Substitutions in a minibinder for a nucleotidyltransferase domain protein

The target was a polymerase beta nucleotidyltransferase domain-containing protein from Chlorobiaceae.

Target sequence: METKQNVDQQVRDVLRAHSGITLAILFGSMADGTAGPESDLDLAVYAGRPITAEEKIQLIEELALQIGRPVDLVDMKTAGLPVMEQIFAKGRRIIGSNSLSAALLTRYQIDRADFLPIRQRVLEERRRRWIGA

Starting binder sequence: SMIELFLEMLKFPKNIKETLIVMDYFTEKLFDALEKGEDKKTILKNAKFLRDEYKEIAGDDETGKILIRYAEDIIKYLESQ

Computed backbone of the complex, before any changes:
Amino acid sequence: METKQNVDQQVRDVLRAHSGITLAILFGSMADGTAGPESDLDLAVYAGRPITAEEKIQLIEELALQIGRPVDLVDMKTAGLPVMEQIFAKGRRIIGSNSLSAALLTRYQIDRADFLPIRQRVLEERRRRWIGA
Amino acid sequence: SMIELFLEMLKFPKNIKETLIVMDYFTEKLFDALEKGEDKKTILKNAKFLRDEYKEIAGDDETGKILIRYAEDIIKYLESQ
């Protein structure tokens, strides 16, 4: 019950004391509506620079206290492609501008592109399946 | 919206290769929308917008021409139903 709109506000309240964080995205089960009583809070944050271990620990502790759940905190500056995929596929933005979010999504798409000809072959197969010859 | 996101994301590519990656991503989103059974009118609007924008930004690039053709094929498919 406290997992509805109040979670988003609770996260914003904590992040207000952390002005270096300019983008935050809630992801995982709490973002997609499948969270249970034991679910972690999965939160991705961006500061324009790598977050120090001390900053990460403090933010985790403050979030866990406010939210009442274990916290899995991801630094978007240093995160790998698999976790970035989860963030952009099903995440809900809590703070941050459209421009910054688009910039990070663009960088992620560029970074994940291995080889355009292979991707074109996949798209051509999808076209044939849904549109035909 | 898809149109707003596309226009915002186009601000960041530094060369034609990166622009083509953004175009490819939005072409994927059109196919995603078709596969999910999203609203036909919305898909058609987005596909026509993307087709026109692709023609403006892709120049003579061969990959760009392919992505334009995919958007055109989606339009023809939806208008034929």

All structures were computed, and every statement about binding is a prediction drawn from a modeled interface rather than a measurement.

The starting binder served as the template, meaning the best design so far. Pro13→Asn changed a binder loop residue that grazed target Thr106. With this substitution, predicted affinity fell sharply. Asn13 brushed target Thr106 and Ile110, so the contacts explained little; proline's rigid ring may have steadied the loop.

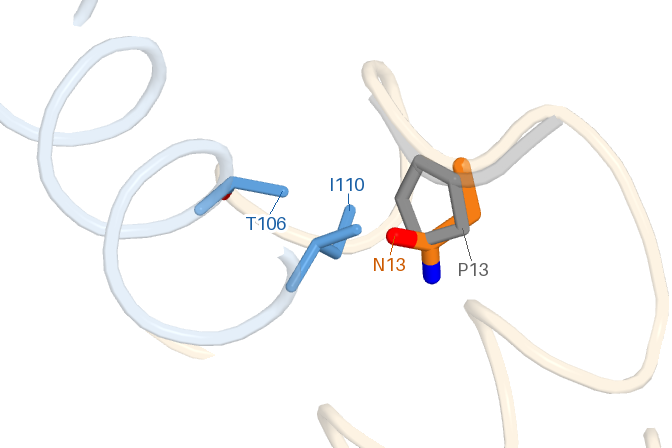
Pro13→Asn, with the old side chain in gray, the new in orange, and target Thr106 and Ile110 in blue. In every panel, a dashed line is a polar contact in that particular model; the text goes by what most predictions agree on, which may be fewer bonds.

Leu5→Phe enlarged a helix 1 residue resting against target Leu105. In the model, this left binding about the same. The ring also reached target Ser101 and Ala102, but the added contact apparently brought no net benefit.

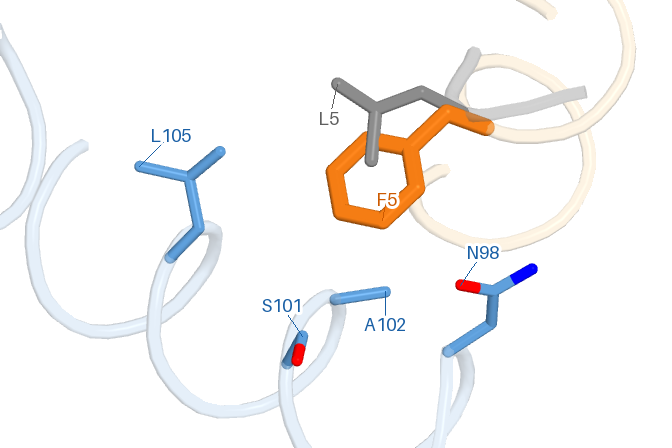
Leu5→Phe beside target Asn98, Ser101, Ala102 and Leu105.

Asp24→Val, in helix 2, replaced a salt-bridge partner of target Arg119. The mutant's predicted affinity roughly matched the template's. Valine lay against target Leu116 and Arg119, so nonpolar contact perhaps compensated for the lost charge pair.

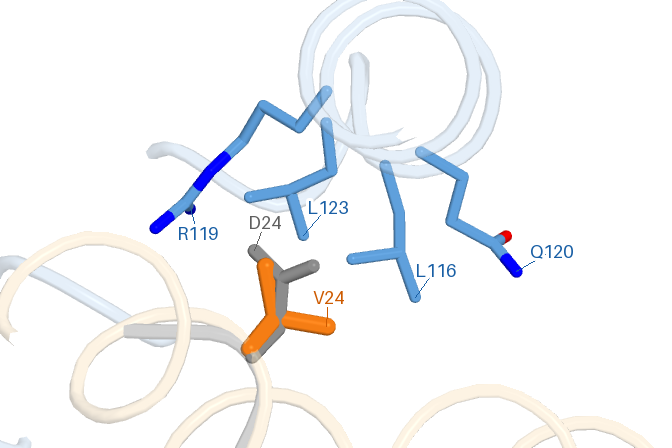
Asp24→Val with target Leu116, Arg119, Gln120 and Leu123.

Asp24→Gln/Thr63→Tyr/Asp73→Trp replaced both aspartates that paired with target Arg119 and Arg127, along with a threonine skimming Gln120. The mutant was predicted to bind far worse. It docked differently, with Gln24 against target Ala102, Ala103 and Thr106, and Trp73 against Leu105 and Gln109. Losing both bridges may have unseated it, though no single substitution could be blamed.

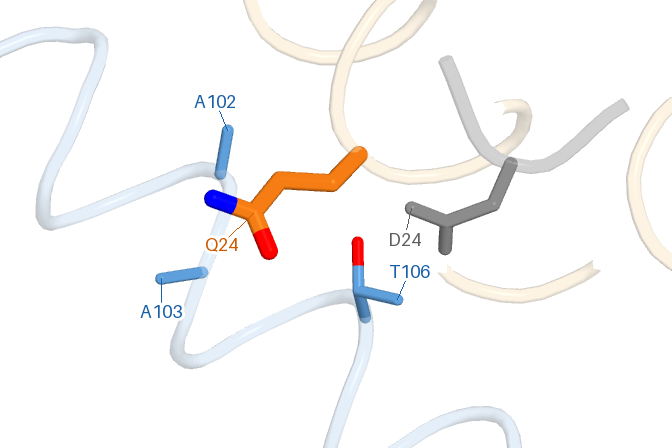
Asp24→Gln near target Ala102, Ala103 and Thr106, with the old binder laid onto the new pose.

Tyr25→Leu removed a helix 2 ring lying against target Leu105 and Gln109. The computed effect on affinity was strongly detrimental. Leucine made no lasting contact, the binder shifted, and its Leu5 and Ile21 lost target Leu105 and Gln109, respectively. The ring's reach probably anchored this region.

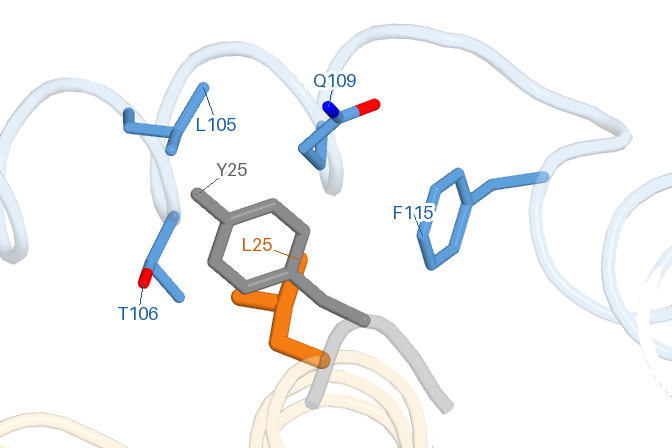
Tyr25→Leu with target Leu105, Thr106, Gln109 and Phe115.

Glu8→Met changed a helix 1 residue that hydrogen-bonded to target Ser99 and touched Ala102. After this change, predicted affinity stayed about level. Methionine met target Asn98 and Ala102, suggesting that the hydrogen bond was dispensable.

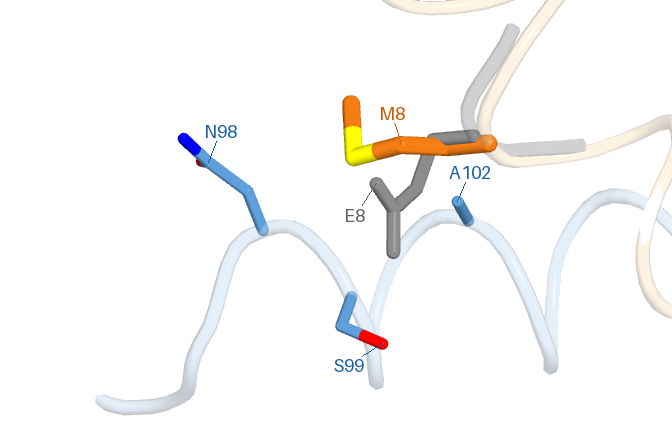
Glu8→Met beside target Asn98, Ser99 and Ala102.

Lys17→Trp/Thr63→Asp/Tyr70→Trp altered a lysine without a steady partner, the threonine near target Gln120, and a helix 4 tyrosine contacting target Leu123, Glu124 and Arg127. In the model, the binder became much worse at binding. Trp17 and Asp63 reached target Leu116, while Trp70 kept the tyrosine's neighbors but lost its hydrogen bond to Glu124. That loss, or a carboxylate set against leucine, may have contributed.

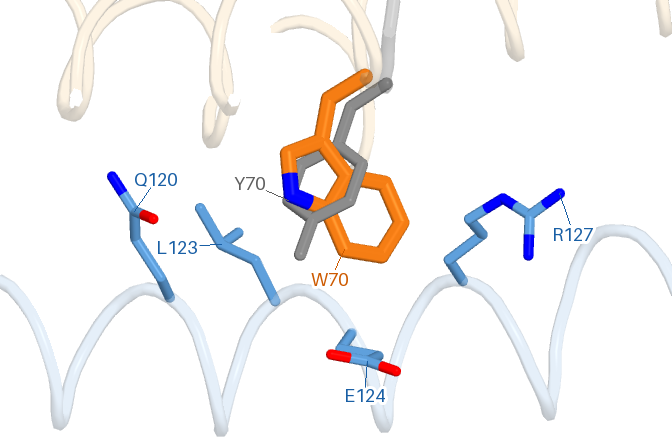
Tyr70→Trp with target Gln120, Leu123, Glu124 and Arg127.

Glu8→Thr/Glu18→Val/Tyr77→Leu changed residues touching target Ser99, Ile110 and Ile131, respectively. Predicted affinity was far below the template's. The binder could not be placed reliably, so contacts offered no explanation; threonine and valine, being beta-branched, may have weakened its helices.

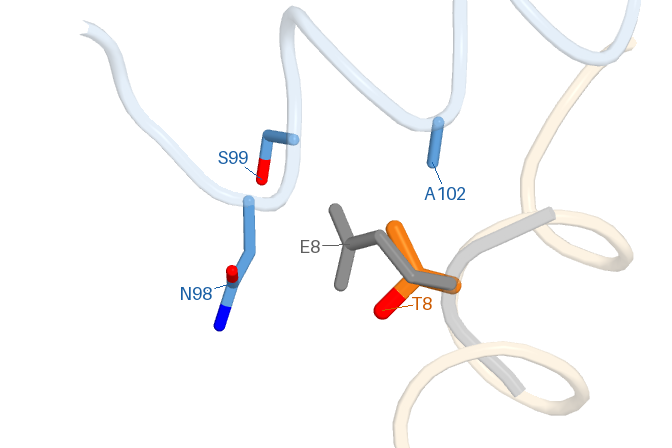
Glu8→Thr with target Asn98, Ser99 and Ala102.

Leu67→Asn made a helix 4 residue polar where it had grazed target Leu123. The mutant was predicted to bind better and became the template. Asn67 only brushed target Gln120, but binder Lys17 gained a salt bridge to target Asp114, and binder Asp24 traded its Arg119 bridge for contact with Gln120. The benefit was probably indirect, arising as the interface resettled.

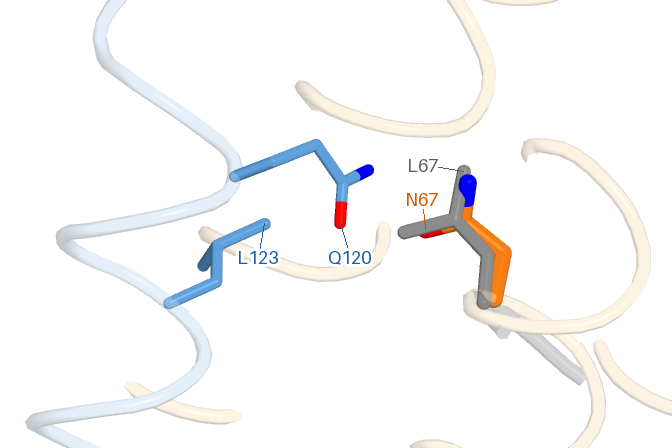
Leu67→Asn beside target Gln120 and Leu123.

Asn67→Ile put a nonpolar side chain back at this position near target Gln120. The expected effect on affinity was detrimental. Isoleucine found no steady partner, and binder Asp24 and Thr27 lost packing against target Gln120 and Leu123. Since asparagine also outperformed leucine, the site seemed to favor polarity.

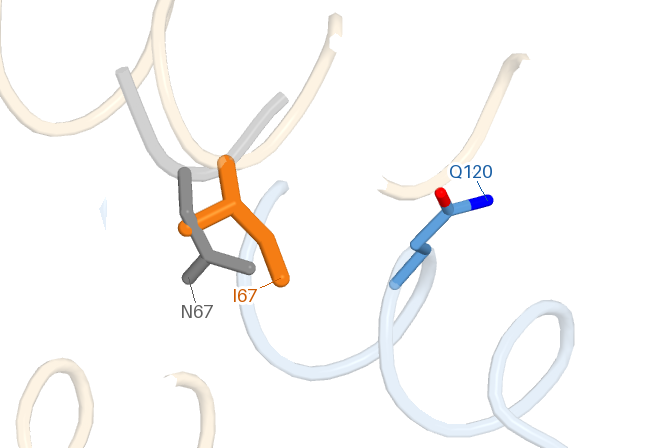
Asn67→Ile near target Gln120.

Phe12→Leu removed a helix 1 ring covering target Ala102, Ala103 and Thr106. With leucine there, predicted affinity decreased. Leu12 touched target Thr106 and Arg107 but left the alanines, whose small side chains probably offered a shallow surface better suited to a flat ring.

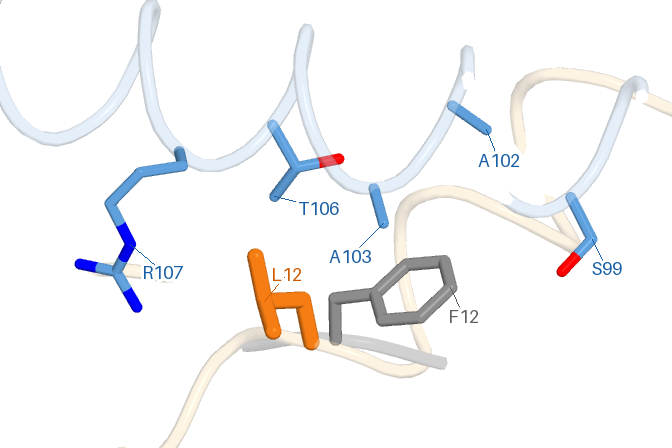
Phe12→Leu with target Ser99, Ala102, Ala103, Thr106 and Arg107.

Phe12→Leu/Leu34→Val/Ile74→Leu removed that ring again and changed residues resting on target Trp130 and skimming Ile131. In the model, binding was worse than the template's. Leu12 missed target Ala102, and Val34 drew back from Trp130 as Leu74 reached it. The added substitutions apparently could not offset the missing ring.

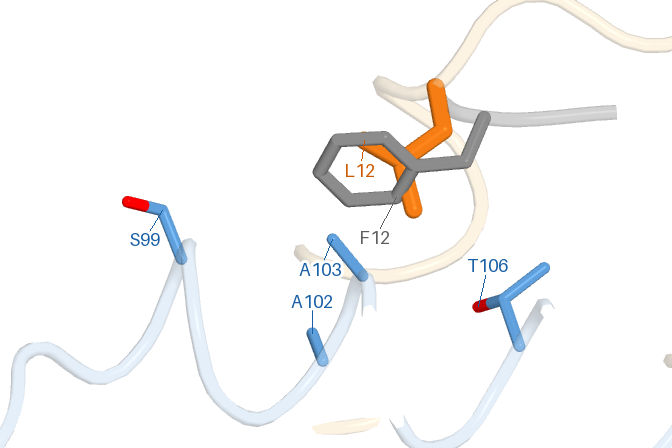
Phe12→Leu in the triple mutant, with target Ser99, Ala102, Ala103 and Thr106.

Val22→Lys/Asp24→Ser/Asn67→Leu changed a valine grazing target Thr106, the aspartate now hydrogen-bonded to target Gln120, and the asparagine near that glutamine. Computed affinity was far lower, and no dependable binding geometry emerged. Reversing the gain at position 67 probably contributed, although the substitutions could not be separated.

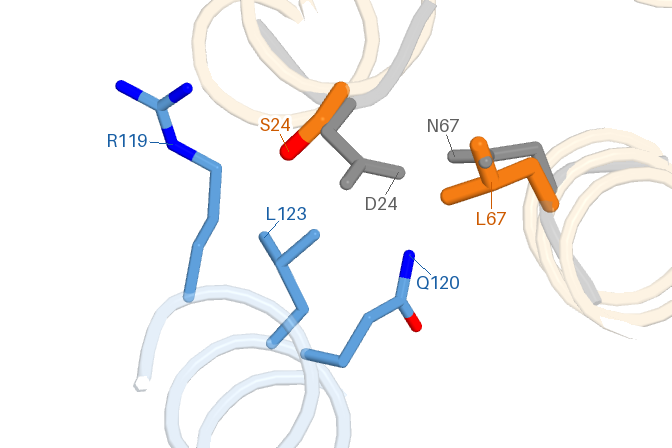
Asp24→Ser/Asn67→Leu laid onto the template's pose, with target Arg119, Gln120 and Leu123.

Tyr25→Arg replaced the ring against target Leu105 and Gln109 with a flexible, charged chain. According to the prediction, this mutant bound far worse. Arginine retained Gln109 but not Leu105. Taken with the leucine mutant, this suggested that the position needed both reach and a broad nonpolar face.

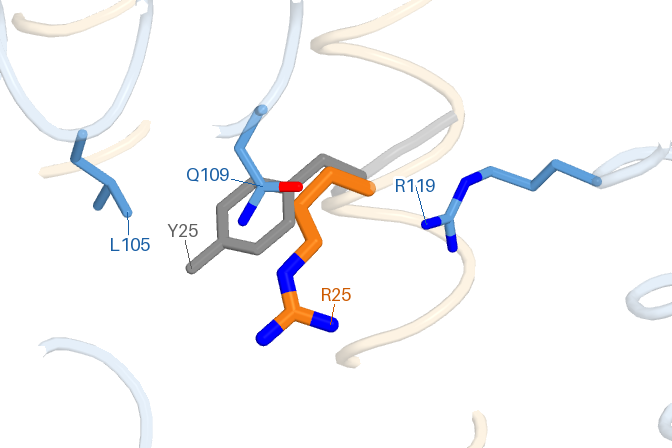
Tyr25→Arg with target Leu105, Gln109 and Arg119.

Glu18→Ile removed a helix 2 charge lying against target Ile110. The predicted effect on affinity was severely detrimental. Isoleucine kept that contact, but binder Glu8 and Phe12 both lost target Ala102. Although a hydrophobic pairing was chemically plausible, it may have disturbed the seating of helix 1.

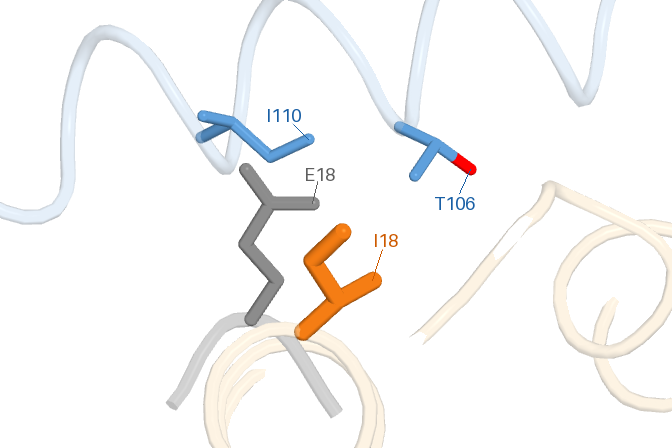
Glu18→Ile beside target Thr106 and Ile110.

Glu18→Asp/Ile21→Val/Asp24→Thr altered a helix 2 stretch contacting target Gln109, Ile110, Ala113, Arg119 and Gln120. With these substitutions, predicted affinity increased, and the mutant became the template. Asp18 stayed on target Ile110, Val21 kept Gln109 and Ala113 but released Ile110, and Thr24 met Leu116 while preserving the hydrogen bond to Gln120. Threonine's methyl and hydroxyl plausibly suited that mixed surface, but the gain belonged to the whole set.

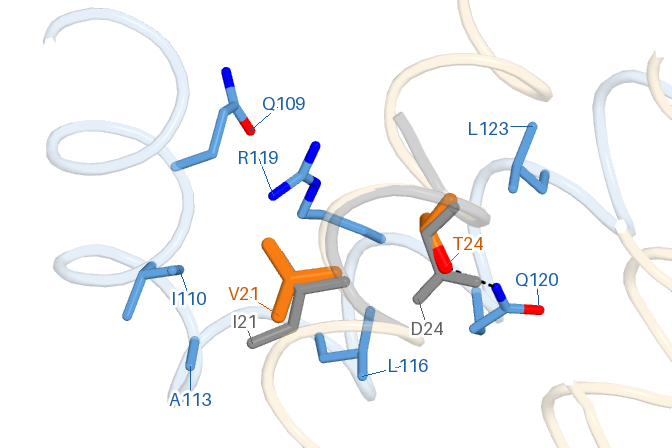
Ile21→Val/Asp24→Thr with target Gln109, Ile110, Ala113, Leu116, Arg119, Gln120 and Leu123.

Leu30→Ile changed a helix 2 residue with no persistent target contact. In the model, this left the binder far worse at binding, without a reliable placement. Contacts did not explain it; branching near the backbone may have upset the binder's own packing.

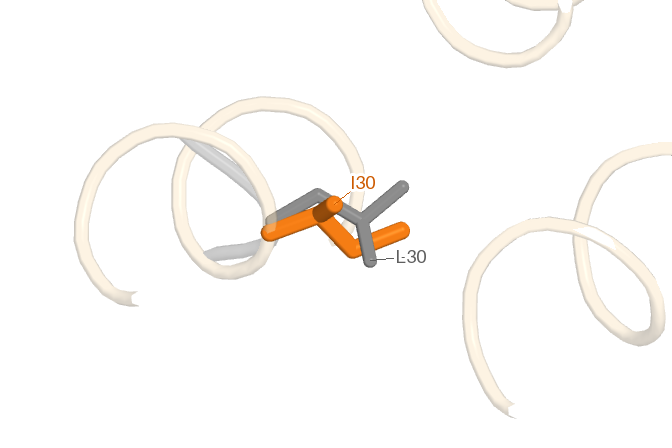
Leu30→Ile laid onto the template's pose, with no target residue close enough to draw.

Ile3→Val/Pro13→Thr/Ile66→Thr changed a residue without a steady target partner and two that skimmed target Thr106 and Gln120. Predicted affinity was about that of the template, which was retained. Of the new residues, only Thr66 brushed the target, at Gln120, while binder Glu8 regained target Ser99 and Ala102. Proline thus seemed replaceable here, so lost rigidity alone was a doubtful explanation for Pro13→Asn.

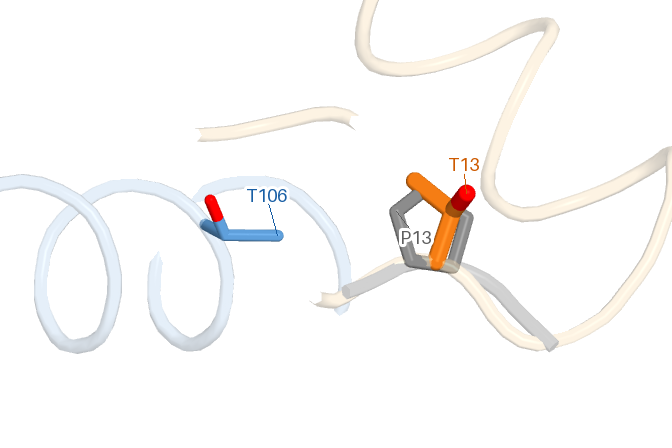
Pro13→Thr near target Thr106.

The best design carried Glu18→Asp/Ile21→Val/Asp24→Thr/Leu67→Asn and was predicted to bind far better than the start, through a confidently modeled interface.

Final binder sequence: SMIELFLEMLKFPKNIKDTLVVMTYFTEKLFDALEKGEDKKTILKNAKFLRDEYKEIAGDDETGKINIRYAEDIIKYLESQ

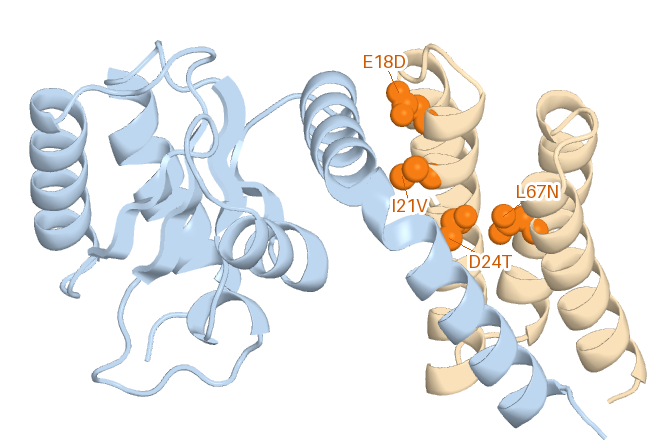
The final complex, with the target in pale blue, the binder in pale orange, and side chains that differ from the start as orange spheres.

Overall, the predictions favored a binder that covered target Ala102 to Gln109 with Leu5, Met9 and aromatic rings at positions 12 and 25. In the middle, they favored Asp18, Val21 and Thr24 as a set, with polar Asn67 near target Gln120 and Lys17 paired with target Asp114. Farther along, binder Phe31, Tyr70 and Tyr77 covered target Leu123 and Ile131, while acidic Glu28, Asp32, Glu35 and Asp73 met target Arg119, Arg126 and Arg127, although none of these was tested alone.

Binder positions 5, 8 and 24 tolerated some variation. The predictions argued against removing the rings at 12 and 25, placing a nonpolar residue at 18 or 67, or introducing Asn13 or Ile30, even though positions 13, 30 and 67 made little or no contact with the target.